Target, an ECF sigma factor: MAYTVGLYTHYIRSLRRAVADMEAEVAEHEQSLALMGVDYSKGAGSGPSRDKLPDGVIRLVQMRERLIDEHGRCDADTAHARKLCRGNDDRWAVWLHKVEGMTYAEVGRQLFVSKATARRMVERGTVSLYYVMPEEWRREMPNALPE

Starting minibinder, 87 residues: MTVKEEILEALDSDKPLDFSKADHIVDDAFSPGDNDPLSAEQRAAVAEEIKKAVEEIAEERGIEKLSKDEKLFLGVILMAENDYLNR

Here is the predicted structure of the unmutated complex.
């Protein structure tokens, strides 16, 4: 029970990080192209001018298309998980702790409760989240100990 | 008590493994004082201590000799330390 909820919340956290990393990568690539004097607004895919596009522009268009697709999927799954957690104060403590990465003390400060109460909220919220999270996450996990 | 000793105490308890204990061990390691956030360097050192503790236990006991629940418990510890490290 607690272990599979941990997997679900880790998945949501990992999606958010992956989208943020991709956004940063796109921004860095755009900055490099701007420093070389390439105008992205004009370089997107007109007919014969494709022969003249720098490879960096083509790669940026492809990266942006991937980012839009991944952002859409991440947003849907993240929004669903957040909605499940916001429906209950204990599950909201789980969101703050497991998805936002707050310690129990930090959760307590944000929710105006003690560290010990925040810990109990996370414990109860974990049980509660198990019964409302998507059913595919209730499956038993294989052994996960790394070498 | 060291992180390794806390993990071993949990594994060697006569009670069924409590996976919430894994989260407690890691949270305490990353928050030794209630109001003093760790630096990135300090978080890396804590994460390395936890990884080393898990590796030592797995080596000493033999990975193939650990029960499914013991492997899962150690896996949860590693997942939690990674989440604290990358916050």
């Amino acid at each position: 029970m607690a272990y599979t909820v941990g997997l679900y919340t880790h998945y949501i956290r990992s999606l958010r990080r992956a989208v943020a990393d991709m956004e940063a990568e796109v921004a860095e690539h755009e900055q490099s192209l701007a420093l070389m004097g390439v105008d992205y607004s004009k370089g997107a895919g007109s007919g014969p001018s494709r022969d003249k596009l720098p490879d960096g522009v083509i790669r940026l268009v492809q990266m942006r298309e991937r980012l839009i697709d991944e952002h859409g999927r991440c947003d849907a799954d993240t929004a669903h998980a957040r909605k499940l957690c916001r429906g209950n104060d204990d599950r909201w403590a789980v969101w703050l702790h497991k998805v936002e990465g707050m310690t129990y003390a930090e959760v307590g400060r944000q929710l105006f409760v003690s560290k010990a109460t925040a810990r109990r909220m996370v414990e109860r919220g974990t049980v509660s989240l198990y019964y409302v999270m998507p059913e595919e996450w209730r499956r038993e996990m294989p052994n996960a100990l790394p070498e | 008590m060291t992180v390794k000793e806390e993990i071993l105490e949990a594994l060697d308890s006569d009670k069924p493994l409590d996976f919430s204990k894994a989260d407690h061990i890691v949270d305490d390691a990353f928050s030794p004082g209630d109001n003093d956030p760790l630096s990135a360097e300090q978080r890396a050192a804590v994460a390395e201590e936890i990884k080393k503790a898990v590796e030592e236990i797995a080596e000493e006991r033999g990975i193939e000799k650990l029960s499914k629940d013991e492997k899962l418990f150690l896996g949860v510890i590693l997942m939690a330390e990674n989440d604290y490290l990358n916050r």

The site on the target is mostly helical. One part runs along the N-terminal helix, where A2, Y3, G6 and L7 offer a largely nonpolar surface that leads into H10, R13 and R17. Another includes H97, K98, the G101–T103 loop and Y104, along with the charged residues E106, K115, R119 and E123.

All structures here are computed, and the effect of each mutation is judged from those predictions, not from measurement. Each round mutates the baseline, meaning the best binder so far. The starting design has no reliably predicted position on the target, so it has no contacts worth interpreting.

Round 1 combines D34→K, N35→D and L72→V, and predicted binding is weaker. The first two rearrange charge in a binder loop, while the third shortens a hydrophobic side chain on helix 4. Neither version docks convincingly, so contacts cannot explain the loss.

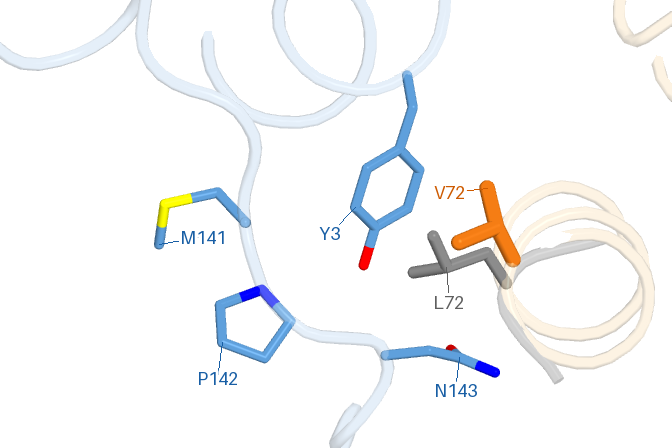
L72→V near target Y3, M141 and P142, with the old side chain in gray, the new one in orange and target residues in blue. Throughout, dashed lines are the polar contacts of just the one model drawn; a bond that most other predictions lack is treated as absent in the text.

Round 2 tries Y84→R alone, which is predicted to be harmful. An aromatic ring on helix 4 becomes a flexible, positively charged side chain, and the binder's placement remains uncertain.

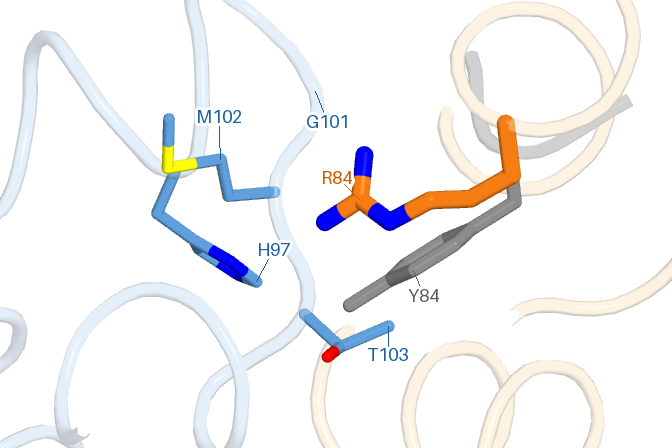
Y84→R beside target H97, G101, M102 and T103.

Round 3 makes H24→N, D27→E and N35→D, with a negative predicted effect. Helix 2 gets a smaller polar group and a longer acid, and the loop gains a negative charge. These modest swaps produce no dependable interface.

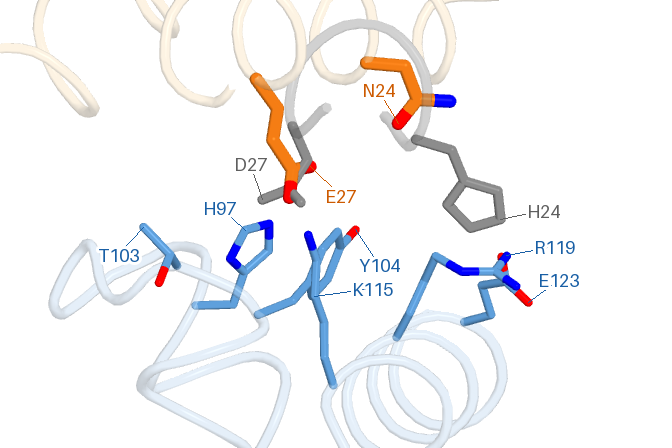
H24→N and D27→E with target H97, T103, Y104 and R119.

In round 4, the H24→F variant is predicted to bind more weakly. Phenylalanine keeps a ring at this helix 2 position but gives up histidine's ability to hydrogen bond. Without a trustworthy complex, it is unclear whether that is the cause.

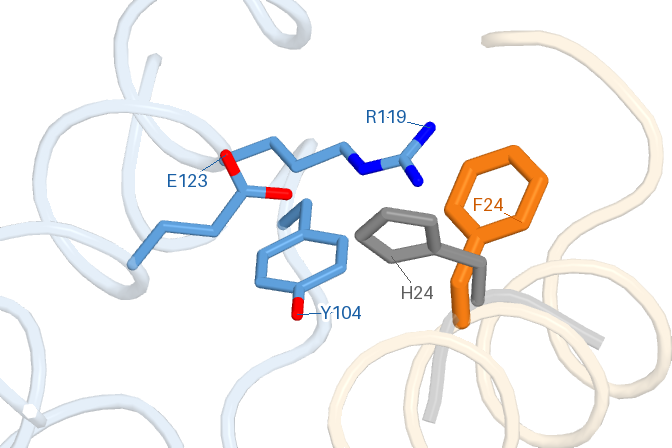
H24→F among target Y104, R119 and E123.

Round 5 brings F19→R, K68→T and K71→H, and the set is predicted to be harmful. Helix 2 trades a hydrophobic ring for a charge, and helix 4 loses two lysines. The docking stays unresolved.

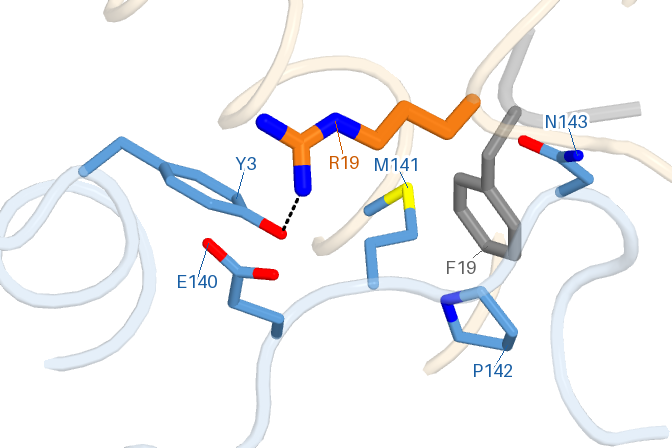
F19→R in superimposed models, near target Y3, E140 and M141.

Round 6 tests H24→N, D27→W and N86→A, and predicted binding weakens. A bulky indole replaces an acid on helix 2, the nearby histidine becomes an amide, and the end of helix 4 loses a polar group. There are no reliable contacts to separate their effects.

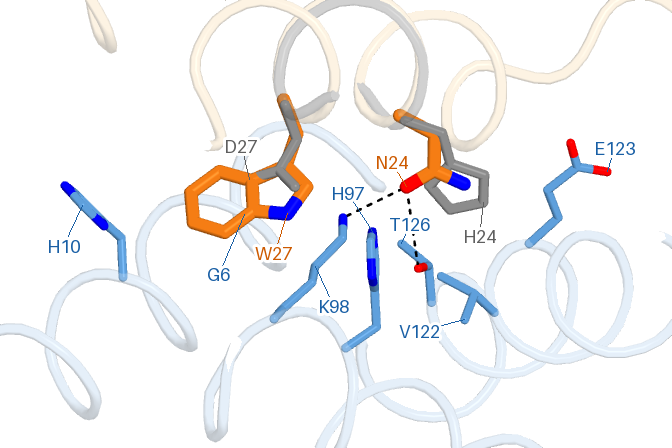
H24→N and D27→W in superimposed models, with target H10, H97, K98 and E123.

For round 7 the mutation is D28→W, and its predicted effect is negative. Tryptophan can bury a lot of surface when it finds a matching pocket, but adding one here on helix 2 does not anchor the binder.

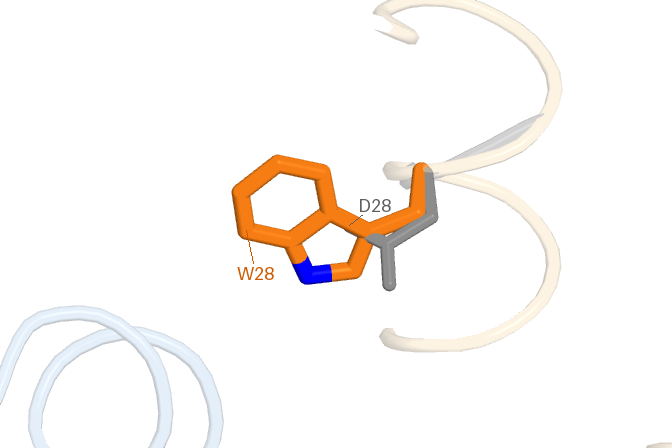
D28→W in superimposed models, with no target residue close enough to draw.

Round 8 puts V76→F, M79→Y and D83→F on helix 4, and the result is predicted to bind more weakly. The spacing lines up three aromatic rings along one helical face and removes an acid, yet no clear binding mode emerges.

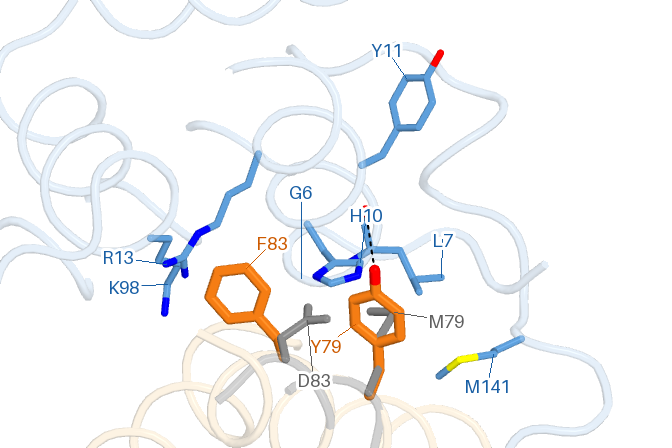
M79→Y and D83→F in superimposed models, near target G6, L7, H10 and R13.

Round 9, with A58→G, L72→F and R87→I, is predicted to be harmful. Glycine could loosen helix 3, while the other mutations enlarge a helix 4 side chain and make the last residue hydrophobic. The complex is too uncertain to show which matters.

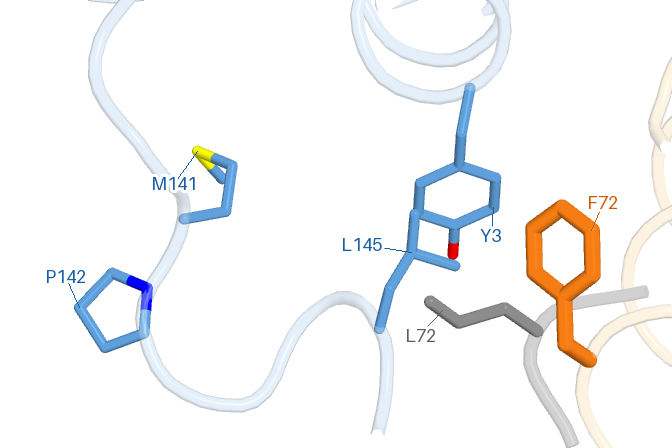
L72→F beside target Y3, M141, P142 and L145.

Round 10 combines H24→W, V76→F and D83→Y, giving weaker predicted binding. This spreads large aromatics over helices 2 and 4, again at the cost of the binder's D83, and again without a settled orientation.

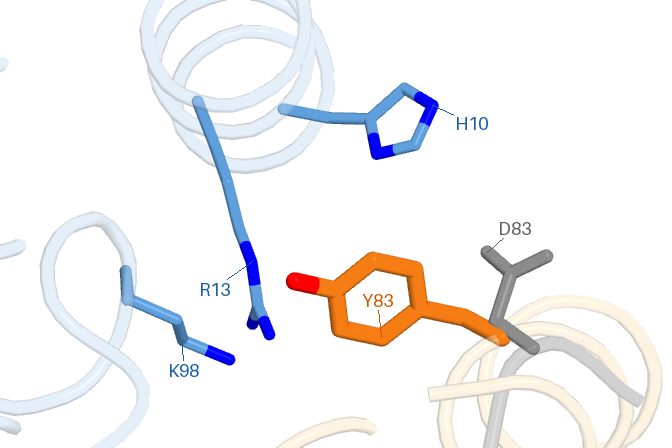
D83→Y in superimposed models, with target H10, R13 and K98.

Round 11 makes D28→P, and the predicted effect is negative. Proline lacks a backbone NH and may distort helix 2, although no contact evidence supports that explanation over simple loss of the charge.

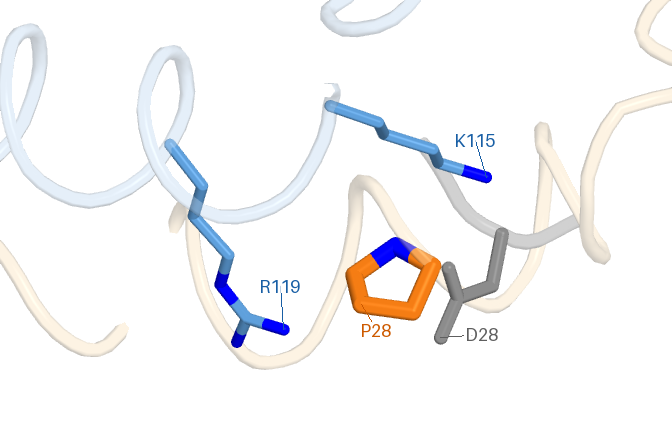
D28→P near target K115 and R119.

Round 12 pairs K68→T with D83→Q, and this variant is predicted to bind more weakly. Two charges on helix 4 become neutral polar groups, and the binder still has no credible placement. The baseline remains the starting sequence.

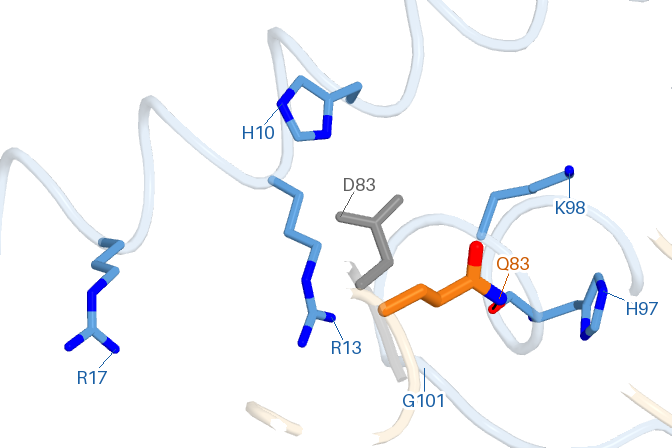
D83→Q with target H10, R13, R17 and K98.

Round 13 pairs S20→N with V76→F, and predicted binding is much stronger. The binder now adopts a well-defined position. On helix 2, N20 rests against target E123, and on helix 4, F76 lies against target Y3 and G6. Glycine leaves an open patch on a helix surface, and phenylalanine plausibly covers it and reaches the neighboring tyrosine better than valine can.

Neither mutation is tested alone, so the credit belongs to the pair. V76→F also appears in rounds 8 and 10, so it is not enough in every context. Both of those variants lack N20 and replace binder D83, which now forms a hydrogen bond with target H10 and a salt bridge with target R13. S20→N and V76→F are carried forward as the new baseline.

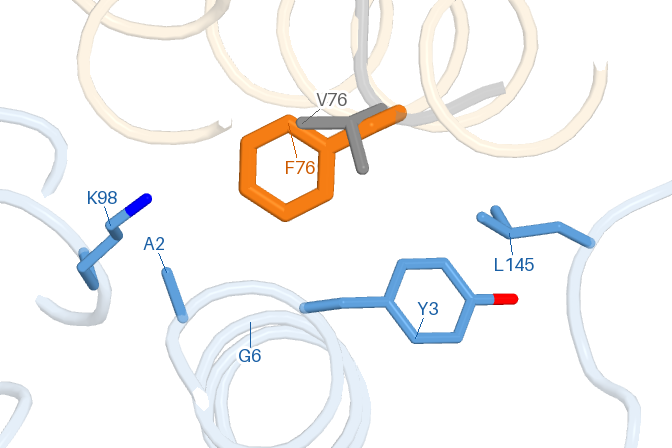
V76→F beside target A2, Y3 and G6.

Round 14 tries D27→W alone, and it is predicted to be very harmful. In the baseline, D27 on helix 2 fits against target T103 and Y104 and hydrogen bonds to that tyrosine's backbone. With tryptophan there, the defined binding mode disappears. A small carboxylate is well suited to accepting a bond from a backbone NH, whereas an indole cannot do that job and is probably too large for the space.

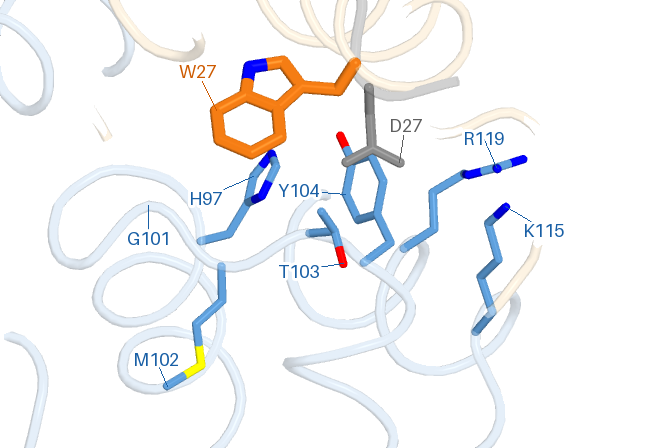
D27→W with target H97, T103 and Y104.

Round 15 introduces D23→I, M79→E and N86→E, and predicted binding is far weaker. All three positions touch the target in the baseline. D23 on helix 2 hydrogen bonds to target H97 and Y104 and pairs with the charge of target K98. On helix 4, M79 lies across target G6, L7 and H10, while N86 meets target R17.

The variant can no longer be placed reliably. Isoleucine cannot reproduce the aspartate's polar network, and glutamate at 79 would bring charge onto a mostly nonpolar patch. Either could account for the loss, and N86→E may contribute too.

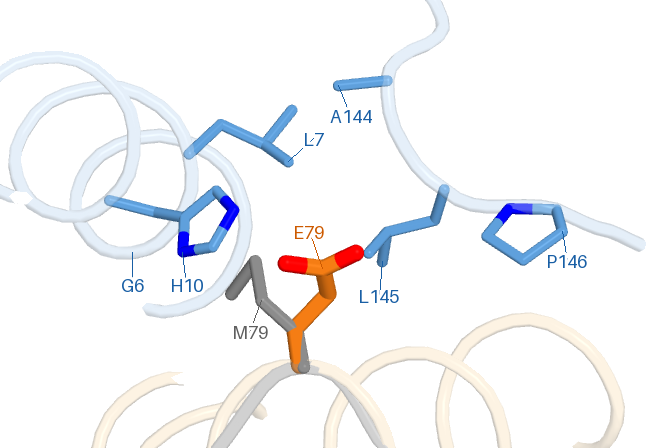
M79→E in superimposed models, near target G6, L7 and H10.

Round 16 makes F19→Y, D23→L and D83→R, with a strongly negative predicted effect. Baseline F19 contacts target Y3, and baseline D83 nestles against target H10 and R13, bonding to both. After the changes, no dependable interface remains. Arginine at 83 would face the positive residue that aspartate attracts, leucine at 23 cannot hydrogen bond through its side chain, and tyrosine at 19 adds a hydroxyl to accommodate. The lost acids are the likelier culprits, though neither is isolated.

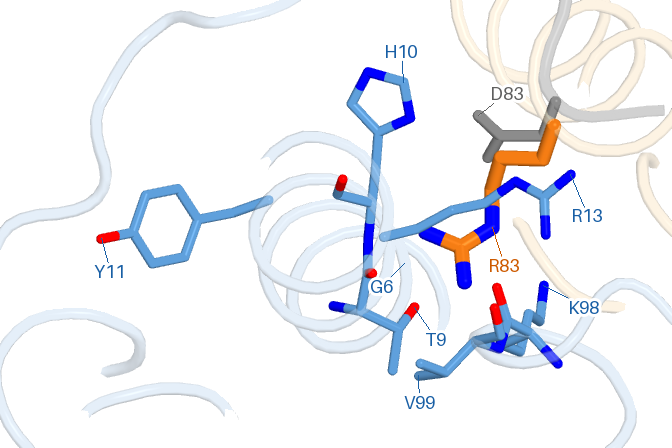
D83→R in superimposed models, with target H10, R13 and K98.

Round 17 changes helix 4 with L72→D, M79→Y and D83→Y, and the design is predicted to bind much more weakly. In the baseline, these positions follow the target's N-terminal helix from Y3, through G6 and L7, to H10 and R13. The variant loses that clear docking. Plausibly the chemistry is mismatched at both ends, with an acid replacing the leucine against target Y3 and a neutral ring replacing the acid against target R13. Between them, tyrosine may fit less easily than flexible methionine. The round 13 design stays the baseline.

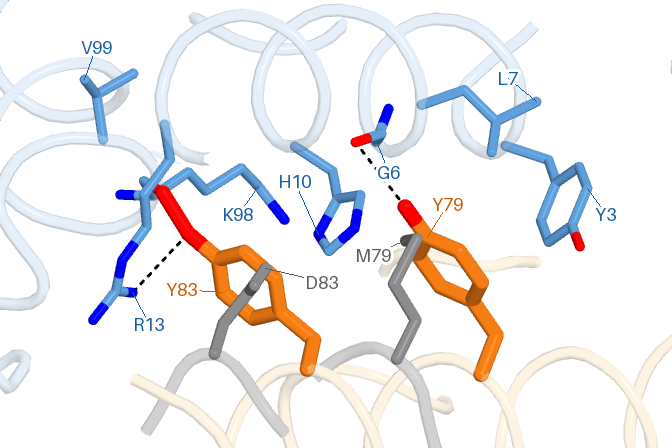
M79→Y and D83→Y alongside target G6, L7, H10 and R13.

Round 18 combines K21→E, E59→K and Y84→R, and the set is predicted to be helpful. On helix 4, Y84 leans on target T103, whereas its replacement R84 hydrogen bonds to target H97. On helix 2, K21 has no consistent partner, while E21 just grazes target R119, so the charge reversal may suit this basic patch. Position 59 on helix 3 makes no lasting target contact with either side chain.

Other contacts shift as well. Binder F19 picks up target A2, and binder H24 switches its hydrogen bond from target E123 to R119. Meanwhile, binder D28 loses its salt bridge to target R119, and binder D23 stops packing against target Y104. Y84→R alone is predicted to be harmful in round 2, so either its value depends on an established interface or its companions supply the gain. All three mutations join the baseline.

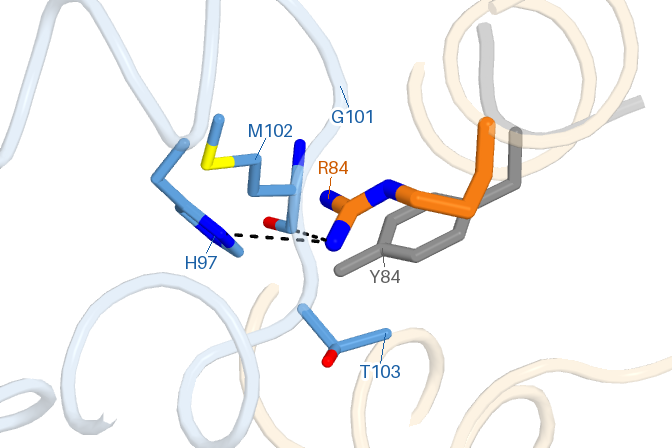
Y84→R near target H97, G101, M102 and T103.

Round 19 tries A80→V, and the variant is predicted to bind more tightly. Neither alanine nor valine at this helix 4 position keeps contact with the target, so direct contacts do not explain the gain. Elsewhere, the salt bridge from binder D23 to target K98, also seen in the round 13 design, is picked up again. Valine may adjust the binder's own packing in a way that steadies the interface, but that is an inference. The mutation is kept.

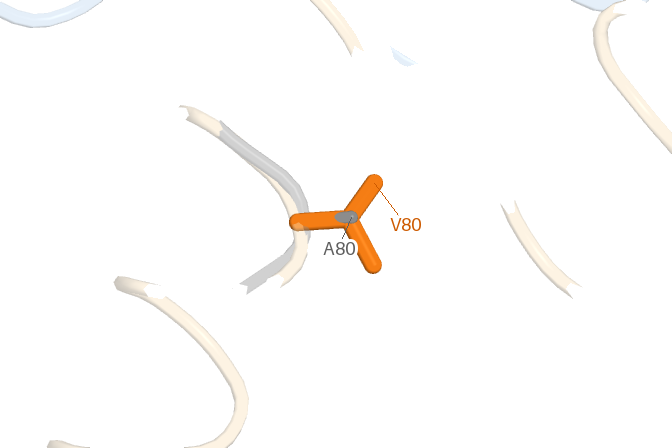
A80→V, with no target residue close enough to draw.

The best design overall carries S20→N, K21→E, E59→K, V76→F, A80→V and Y84→R. Its interface is confidently modelled, and its predicted binding is much stronger than that of the start.

Final sequence: MTVKEEILEALDSDKPLDFNEADHIVDDAFSPGDNDPLSAEQRAAVAEEIKKAVEEIAKERGIEKLSKDEKLFLGFILMVENDRLNR

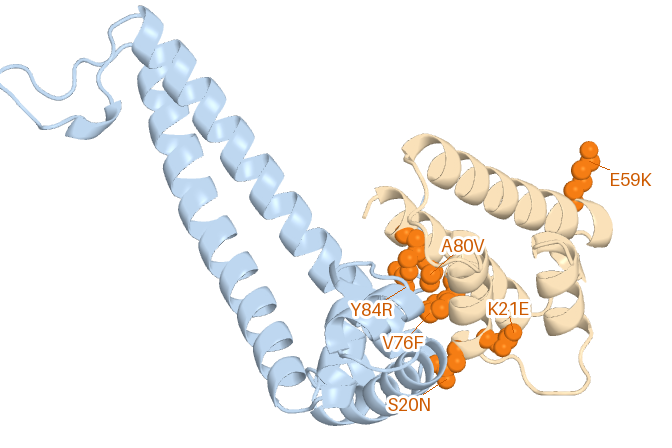
The whole final complex, with the target in pale blue, the binder in pale orange and side chains that differ from the start as orange spheres.

For this target, the predictions favor a binder that presents a hydrophobic patch and several well-placed acids from helices 2 and 4. The patch consists of F19, L72 and F76 around target Y3, with F76 also covering target G6 and M79 lying against target L7 and H10. The central acids are all aspartates: D23 for target H97, K98 and Y104, D27 for the backbone of target Y104, and D83 for target H10 and R13. Of these, only D27 is tested by a single mutation, so the case for the others rests on contacts and combined changes.

Around that center, the modelled interface favors polar side chains and complementary charges. On helix 2, N20 touches target E123, H24 hydrogen bonds to target R119, and E21 and D28 form salt bridges with target R119 and K115, respectively. At the binder's C-terminal end, R84 hydrogen bonds to target H97, the backbone of N86 engages target R13 and R17, and R87 pairs with target E106. Valine is preferred to alanine at binder position 80, despite having no steady target contact.

The predictions argue against a bulky ring at binder position 27 and, less directly, against hydrophobic replacements at 23, losing the acid at 83, or placing charge at 19, 72 or 79. Adding aromatics across the interface brings no predicted benefit by itself. They fit best around target Y3 and G6, with the short acids left in place to meet the target's hydrogen bond donors and positive charges.